A phenylalanine in a loop of TATA-box-binding protein, flanked by a leucine and a proline, formed the greasy centre of one end of the site. Beside it ran a broad β-sheet of small hydrophobic and polar residues, with arginines and lysines around its edges. This protein, which recognizes the TATA box of eukaryotic promoters, was the target of a 63-residue minibinder with three helices.

Target sequence: MENSKKSSSAIVPILQNIVSTVNLDCKVDLKHLALHARNSEYNPKRFSAVVMRIRYPKTTALIFSSGKVVCTGAKTEEQSKLAARKYARIVQKLGFTPKFKDFRIQNIVASCDVKFPIRLERFVCSAHGVFSSYEPELFPGLIYRMKQPKIVMLIFVSGKVVITGAKTREDTYSAFDNIYPVLAEFKRL

Starting binder: RRRVVRRFERLLEFFSWVEGGGVLQYFLEHYPLTDDEIDELYELYDEHAYRAIEREAERRRRR

The two are predicted to dock like this:
Amino acid sequence: MENSKKSSSAIVPILQNIVSTVNLDCKVDLKHLALHARNSEYNPKRFSAVVMRIRYPKTTALIFSSGKVVCTGAKTEEQSKLAARKYARIVQKLGFTPKFKDFRIQNIVASCDVKFPIRLERFVCSAHGVFSSYEPELFPGLIYRMKQPKIVMLIFVSGKVVITGAKTREDTYSAFDNIYPVLAEFKRL
Amino acid sequence: RRRVVRRFERLLEFFSWVEGGGVLQYFLEHYPLTDDEIDELYELYDEHAYRAIEREAERRRRR
Repeated sequence: MENSKKSSSAIVPILQNIVSTVNLDCKVDLKHLALHARNSEYNPKRFSAVVMRIRYPKTTALIFSSGKVVCTGAKTEEQSKLAARKYARIVQKLGFTPKFKDFRIQNIVASCDVKFPIRLERFVCSAHGVFSSYEPELFPGLIYRMKQPKIVMLIFVSGKVVITGAKTREDTYSAFDNIYPVLAEFKRL
Repeated sequence: RRRVVRRFERLLEFFSWVEGGGVLQYFLEHYPLTDDEIDELYELYDEHAYRAIEREAERRRRR
């Protein structure tokens, strides 16, 4: 019995980082924002955004003069949206008139451990190599670019796997379920 | 300026912003990072991600 139950019930990827964006739909004076917001940094010669942080959810935001916001560091979609709303509230309290337009989850990063070492050199030389890039002198992980769902996985000799590129957690889970039996085929004994 | 942050910054040049999210996760899991180093990695990744997201949005507006 090629056991399809083995991969789907035992290991669920853990969400580690959510990248989201929102449009405050107002111009933001970044110099004014940086002067009055605690836990903010602004160096326009290096980068054209204010970097701001909050403790809960523990996140970092980039805030642009156009009103665009990029939020990272939250571990769930709900926490990412909550954090983005808190950043919008900080901007509002400093005298701007932000909206909360087009909030979107842009990337979900997750990780898991298949708990066996993997023969990456054999994996890349197999039929699965057409989806793969493996240059261990540059980066120790094999980069697997799955087409359906459109997901990128970083696969390590240790059995650690990082899954990135999903906009929904269901695609993250689906990609891992798809790759698990393939990884088991290349288990290092 | 620390060697691990510099290595991450250089690696990002070889990865898409989506792939870079995975590279960031690898660094967070495999290096004994200080809070300042973690903040620097997130800043570098966020800038990398923003540039890619904005480039995509501009291409759509011009089509």

Nothing was measured in a laboratory, and every structure and outcome here was computed. The binder's first two helices gathered around that phenylalanine, target F139, and the adjoining strands, while its third lay across the sheet near target F47, L62 and F64. Each round altered the best design so far, called the template.

The first round introduced R7Y/E43D, and the predicted interface became more stable. In the first helix, binder Y7 kept the arginine's hydrogen bond to the backbone of target L138. In the third, the shorter D43 retained the salt bridge to target R53, stayed near the like-charged target E41 and gave up contact with target V51. Binder I53 also settled against target T21. Neither change could be credited alone, and both entered the template.

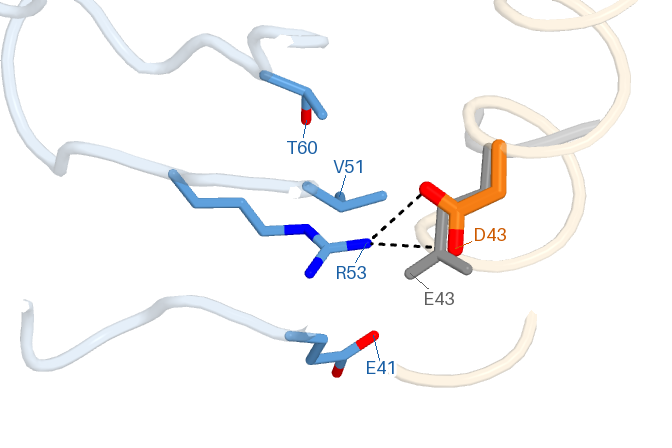
E43D beside target E41, V51, R53 and T60, with the old side chain gray, the new one orange and the target's residues blue. In every panel, a dashed line is a polar contact in that particular model; the text follows the consensus of the predictions, so the two can differ.

In the L11G/G21N variant, the modelled bond with the target was far weaker than in the template, and no reliable pose emerged. Binder L11 had rested on target L138 and F139, whereas G21 had only grazed target V109 and T164. Glycine at 11 removed a hydrophobic contact and may have loosened the first helix, while asparagine at 21 may have crowded the sheet.

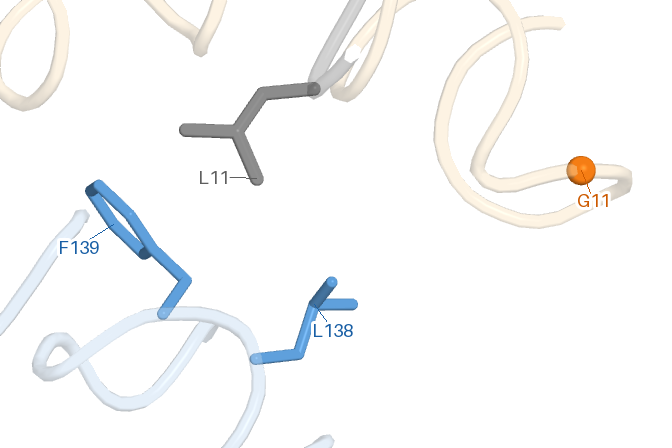
L11G, overlaid on the earlier pose, with target L138 and F139.

The Q25L/R60Q variant was predicted to be a far weaker binder and could not be placed with confidence. Binder Q25, in the second helix, had lain against target Q16, V109 and V162, a partly polar surface that may suit an amide better than a branched hydrocarbon. Binder R60 had made no lasting contact, so suspicion fell on position 25, although the pair was never separated.

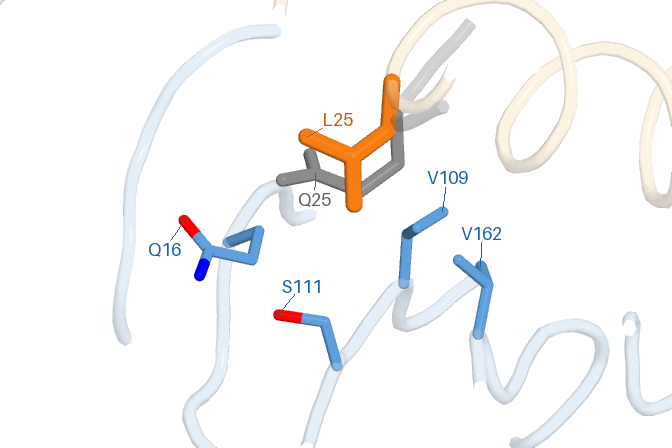
Q25L with target Q16, V109, S111 and V162.

Introducing D43L increased the computed affinity. The aspartate had paired with target R53 but also sat near target E41. Leucine gave up both charge interactions and lightly brushed target R46, V51 and L62. With so little new packing, the gain plausibly came from relieving repulsion and from no longer holding a charge beside a hydrophobic patch. The template now carried Y7 and L43.

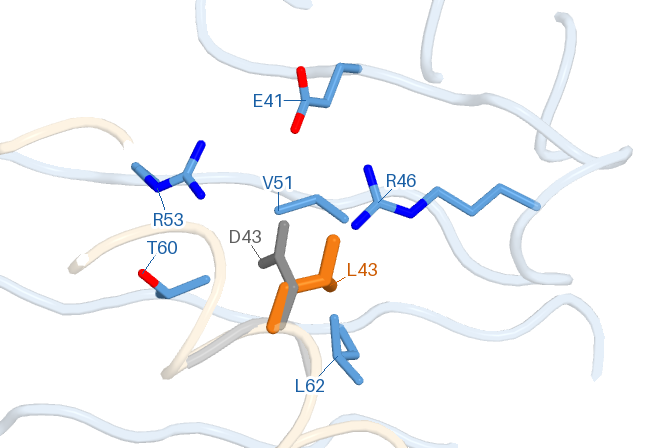
D43L among target E41, R46, V51, R53, T60 and L62.

Predicted binding by the H30E variant trailed far behind that of the template. Binder H30, in the second helix, had no persistent partner on the target, while the glutamate formed a salt bridge with target K160. The contacts did not explain the loss, but they showed that a new ion pair need not improve an interface.

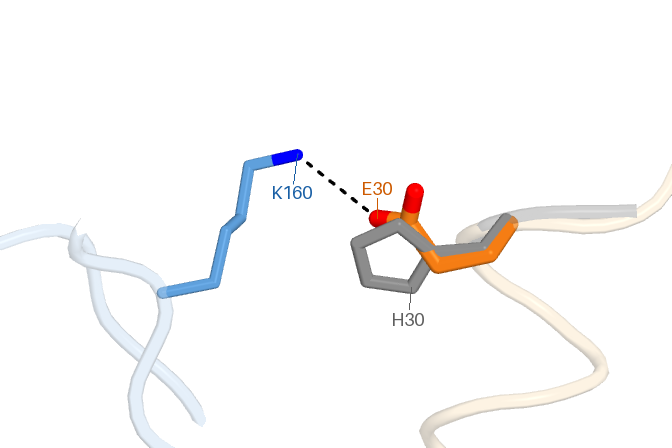
H30E with target K160.

D39L greatly destabilized the modelled complex, and the binder shifted its pose. Binder D39, in the third helix, had formed a salt bridge with target R53 in the starting design but only skimmed it in the template, as did the leucine. Even a loosely placed acid may have helped to orient the helix near that arginine.

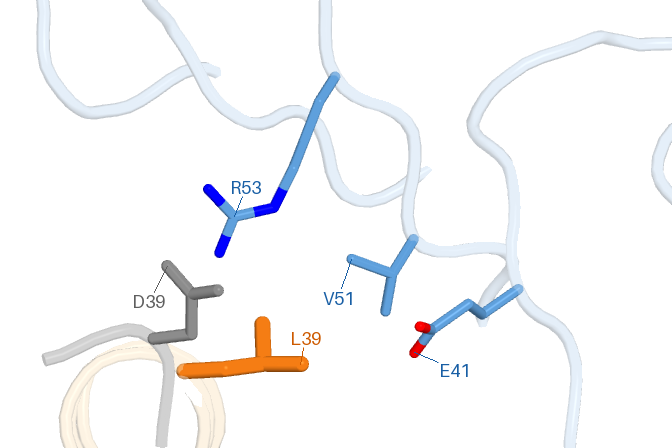
D39L near target E41, V51 and R53.

After E47K, the predicted interface was about as stable as before, and the template kept its glutamate. Both binder side chains leaned on the ring of target F47, and the starting design's salt bridge from this position to target R46 was already absent. The contact probably relied on the aliphatic stem that the two residues share, whatever the charge at the tip.

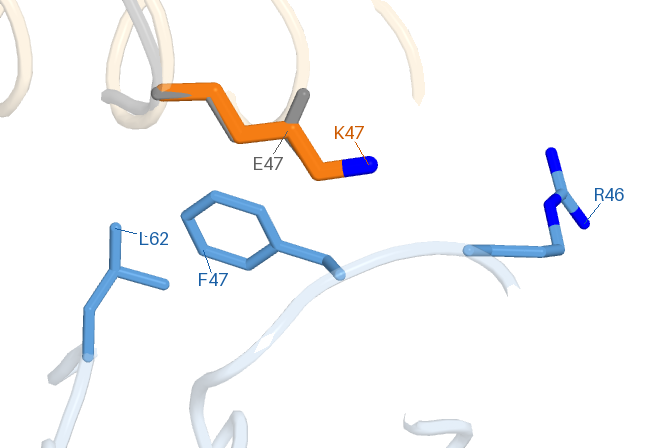
E47K with target R46, F47 and L62.

With Y50F/R51A, the computed association was far weaker than in the template. Binder F50 kept the tyrosine's contacts with target F64 and V70 and added target K68, while A51 lost the arginine's light touch on target F47. These small differences did not account for so large a fall, which could have come from losing the hydroxyl, the arginine or both.

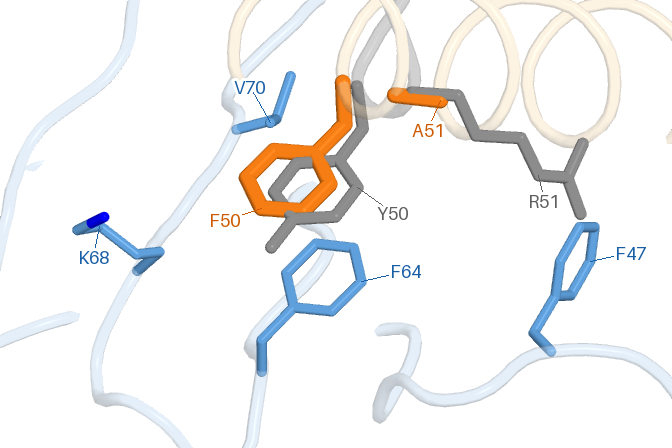
Y50F/R51A with target F47, F64, K68 and V70.

Y26W/E47F gave what was predicted to be a much poorer binder. In the second helix, W26 met the same target residues as the tyrosine had: F139, P140 and F156. The binder's new phenylalanine at 47 reached beyond target F47 to L62 and F64. No partner was lost at either position, so the cause was unclear, though one of the larger side chains may have fitted less comfortably.

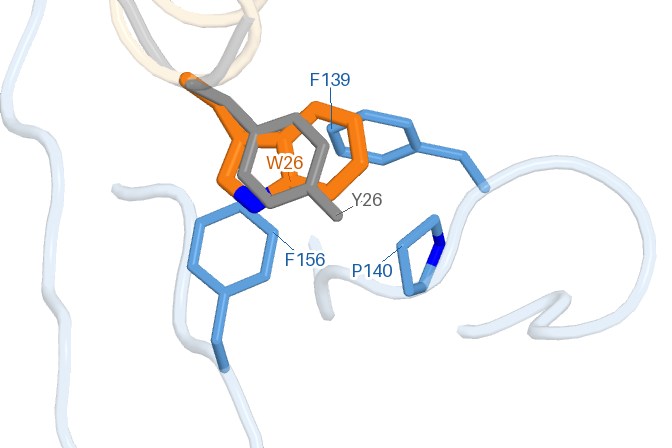
Y26W against target F139, P140 and F156.

Introducing L43M/E54K sharply decreased the expected affinity and left no dependable pose. Methionine was a conservative replacement for binder L43, which had only brushed target R46, V51 and L62. Lysine at 54, by contrast, put a positive charge where the binder's glutamate had paired with target K68. That reversal was the likelier cause, although this round could not isolate it.

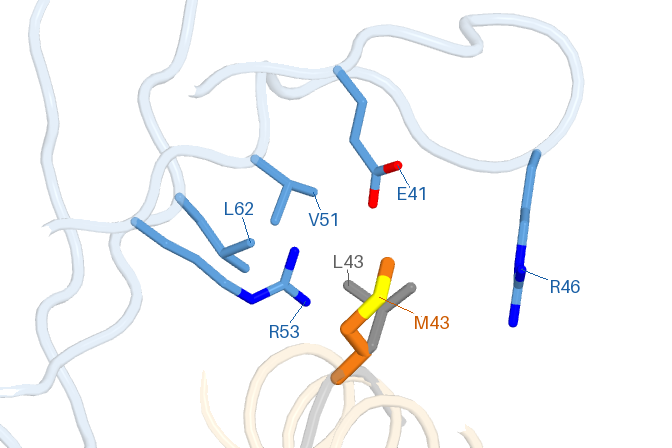
L43M, overlaid on the earlier pose, with target E41, R46, V51, R53 and L62.

Modelled binding by the W17A variant fell far short of the template's. The indole of binder W17 had covered target V19, Q106 and N107, and alanine held none of them. Binder V18 gained a contact with target V152, but binder Y50 lost its contact with target V70. The tryptophan thus appeared to anchor the second helix and to help seat the third.

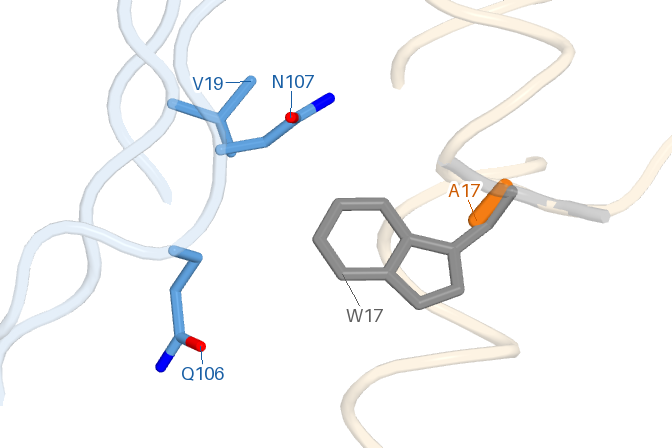
W17A with target V19, Q106 and N107.

H30W was predicted to destabilize the complex severely. Where the binder's histidine had made no regular contact, tryptophan lay against target F156, K160 and V162. As with glutamate, a new interaction came with a worse outcome. The histidine may have served the binder's own structure, or engaging this edge of the site may have strained contacts elsewhere.

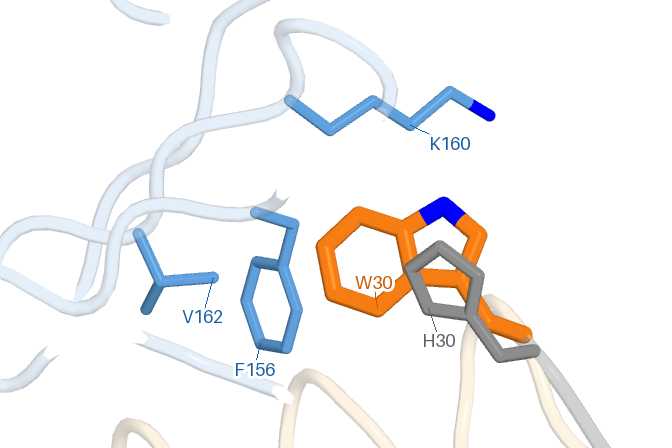
H30W with target F156, K160 and V162.

The computed interface after Y7N/V23E was far less stable, with no well-defined pose. Binder Y7 had hydrogen-bonded to the backbone of target L138, which the shorter asparagine might not reach. Binder V23 had sat against target F139, where a glutamate would bring a charge into hydrophobic surroundings. Either change could have been responsible.

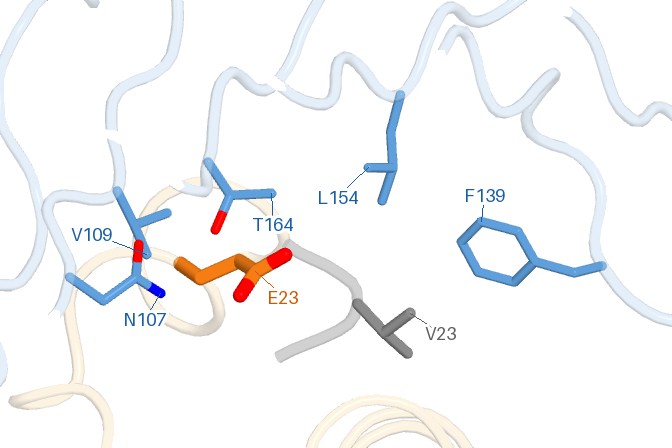
V23E, overlaid on the earlier pose, with target N107, V109, F139, L154 and T164.

In the R1Q/D39A variant, the predicted bond with the target was weaker than in the template. Glutamine removed the like-charge approach of the binder's N-terminal R1 to target R46 and found no partner of its own. Binder A39, like the aspartate, merely skimmed target R53. Since relieving repulsion should help, and D39L had also fared poorly, loss of the acid was the more plausible cause.

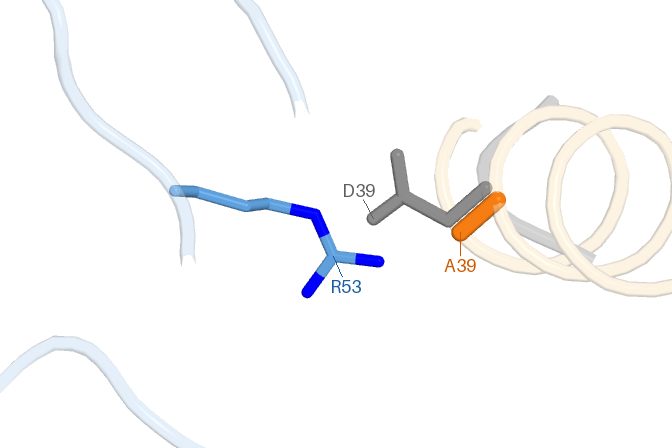
D39A with target R53.

The E29H variant was a far weaker binder in the prediction. Binder E29, in the second helix, had hydrogen-bonded to target S111, whereas histidine made only glancing contact with target Q16. The flexible carboxylate apparently met the serine in a way that the shorter ring could not reproduce.

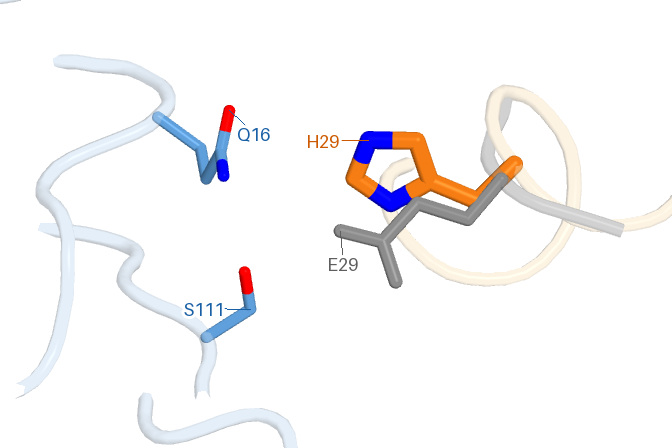
E29H with target Q16 and S111.

Introducing V23W/Y50K greatly lowered the modelled affinity, and the binder found no convincing position. Tryptophan may have been too bulky for the space that binder V23 filled beside target F139. Lysine removed the ring of binder Y50 from target F64 and V70 and brought a positive charge near target K68. Their separate costs remained unknown.

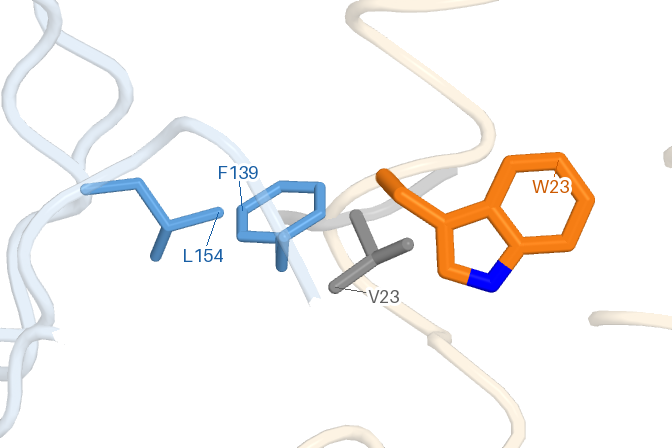
V23W, overlaid on the earlier pose, with target F139 and L154.

Computed binding by the E29K/Y42P variant lagged far behind the template's, again without a trustworthy pose. Lysine replaced the binder carboxylate that had bonded to target S111. Binder Y42 had only grazed target N17, T72 and G73, but a proline there, lacking a backbone amide hydrogen, could have distorted the third helix.

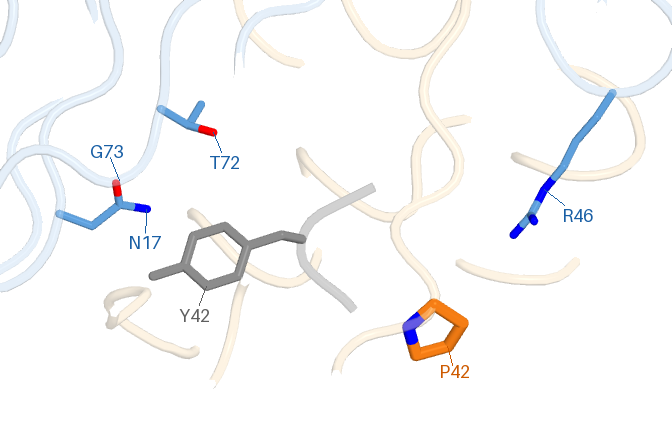
Y42P, overlaid on the earlier pose, with target N17, R46, T72 and G73.

E54R strongly destabilized the predicted complex and left its arrangement uncertain. Binder E54 had formed a salt bridge with target K68, and arginine would turn that attraction into repulsion. This single change supported the suspicion that the charge reversal had also hurt L43M/E54K.

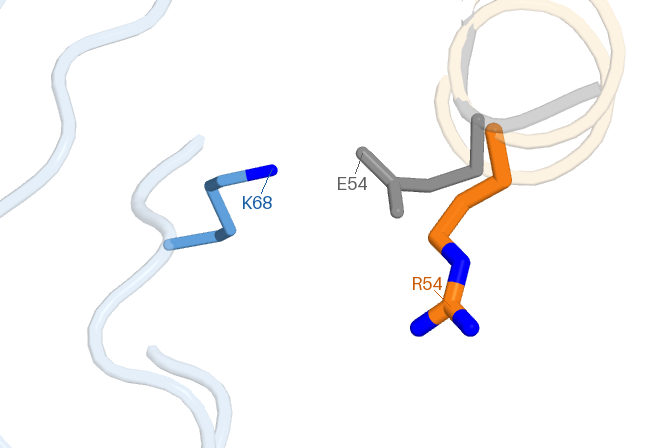
E54R, overlaid on the earlier pose, with target K68.

The best design overall was therefore the template from the fourth round, which differed from the start by R7Y/E43L. It was predicted to bind far better than the starting design, with a confidently modelled interface.

Final binder: RRRVVRYFERLLEFFSWVEGGGVLQYFLEHYPLTDDEIDELYLLYDEHAYRAIEREAERRRRR

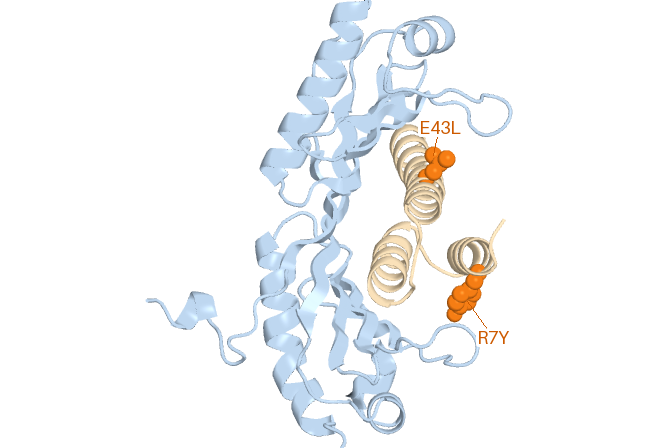
The final complex, with the target pale blue, the binder pale orange and the side chains that differ from the start shown as orange spheres.

For this target, the predictions favored a large aromatic residue at binder position 17 over target V19, Q106 and N107, an acid at 54 facing target K68, and glutamate at 29 reaching target S111. They preferred leucine to an acid at 43, near target E41 and V51, but favored keeping aspartate at 39 and histidine at 30 despite their sparse contacts. Position 47 accepted a long side chain of either charge against target F47.

Evidence from paired changes was less direct. It favored retaining binder Y7, L11, V23 and Y26 around target L138, F139 and P140, along with binder Q25 on the sheet and Y50 over target F64 and V70. The predictions argued against a positive charge opposite target K68 and, more tentatively, against charge or extra bulk beside target F139 and new glycines or prolines within the helices. Larger side chains that simply added contacts brought no predicted benefit.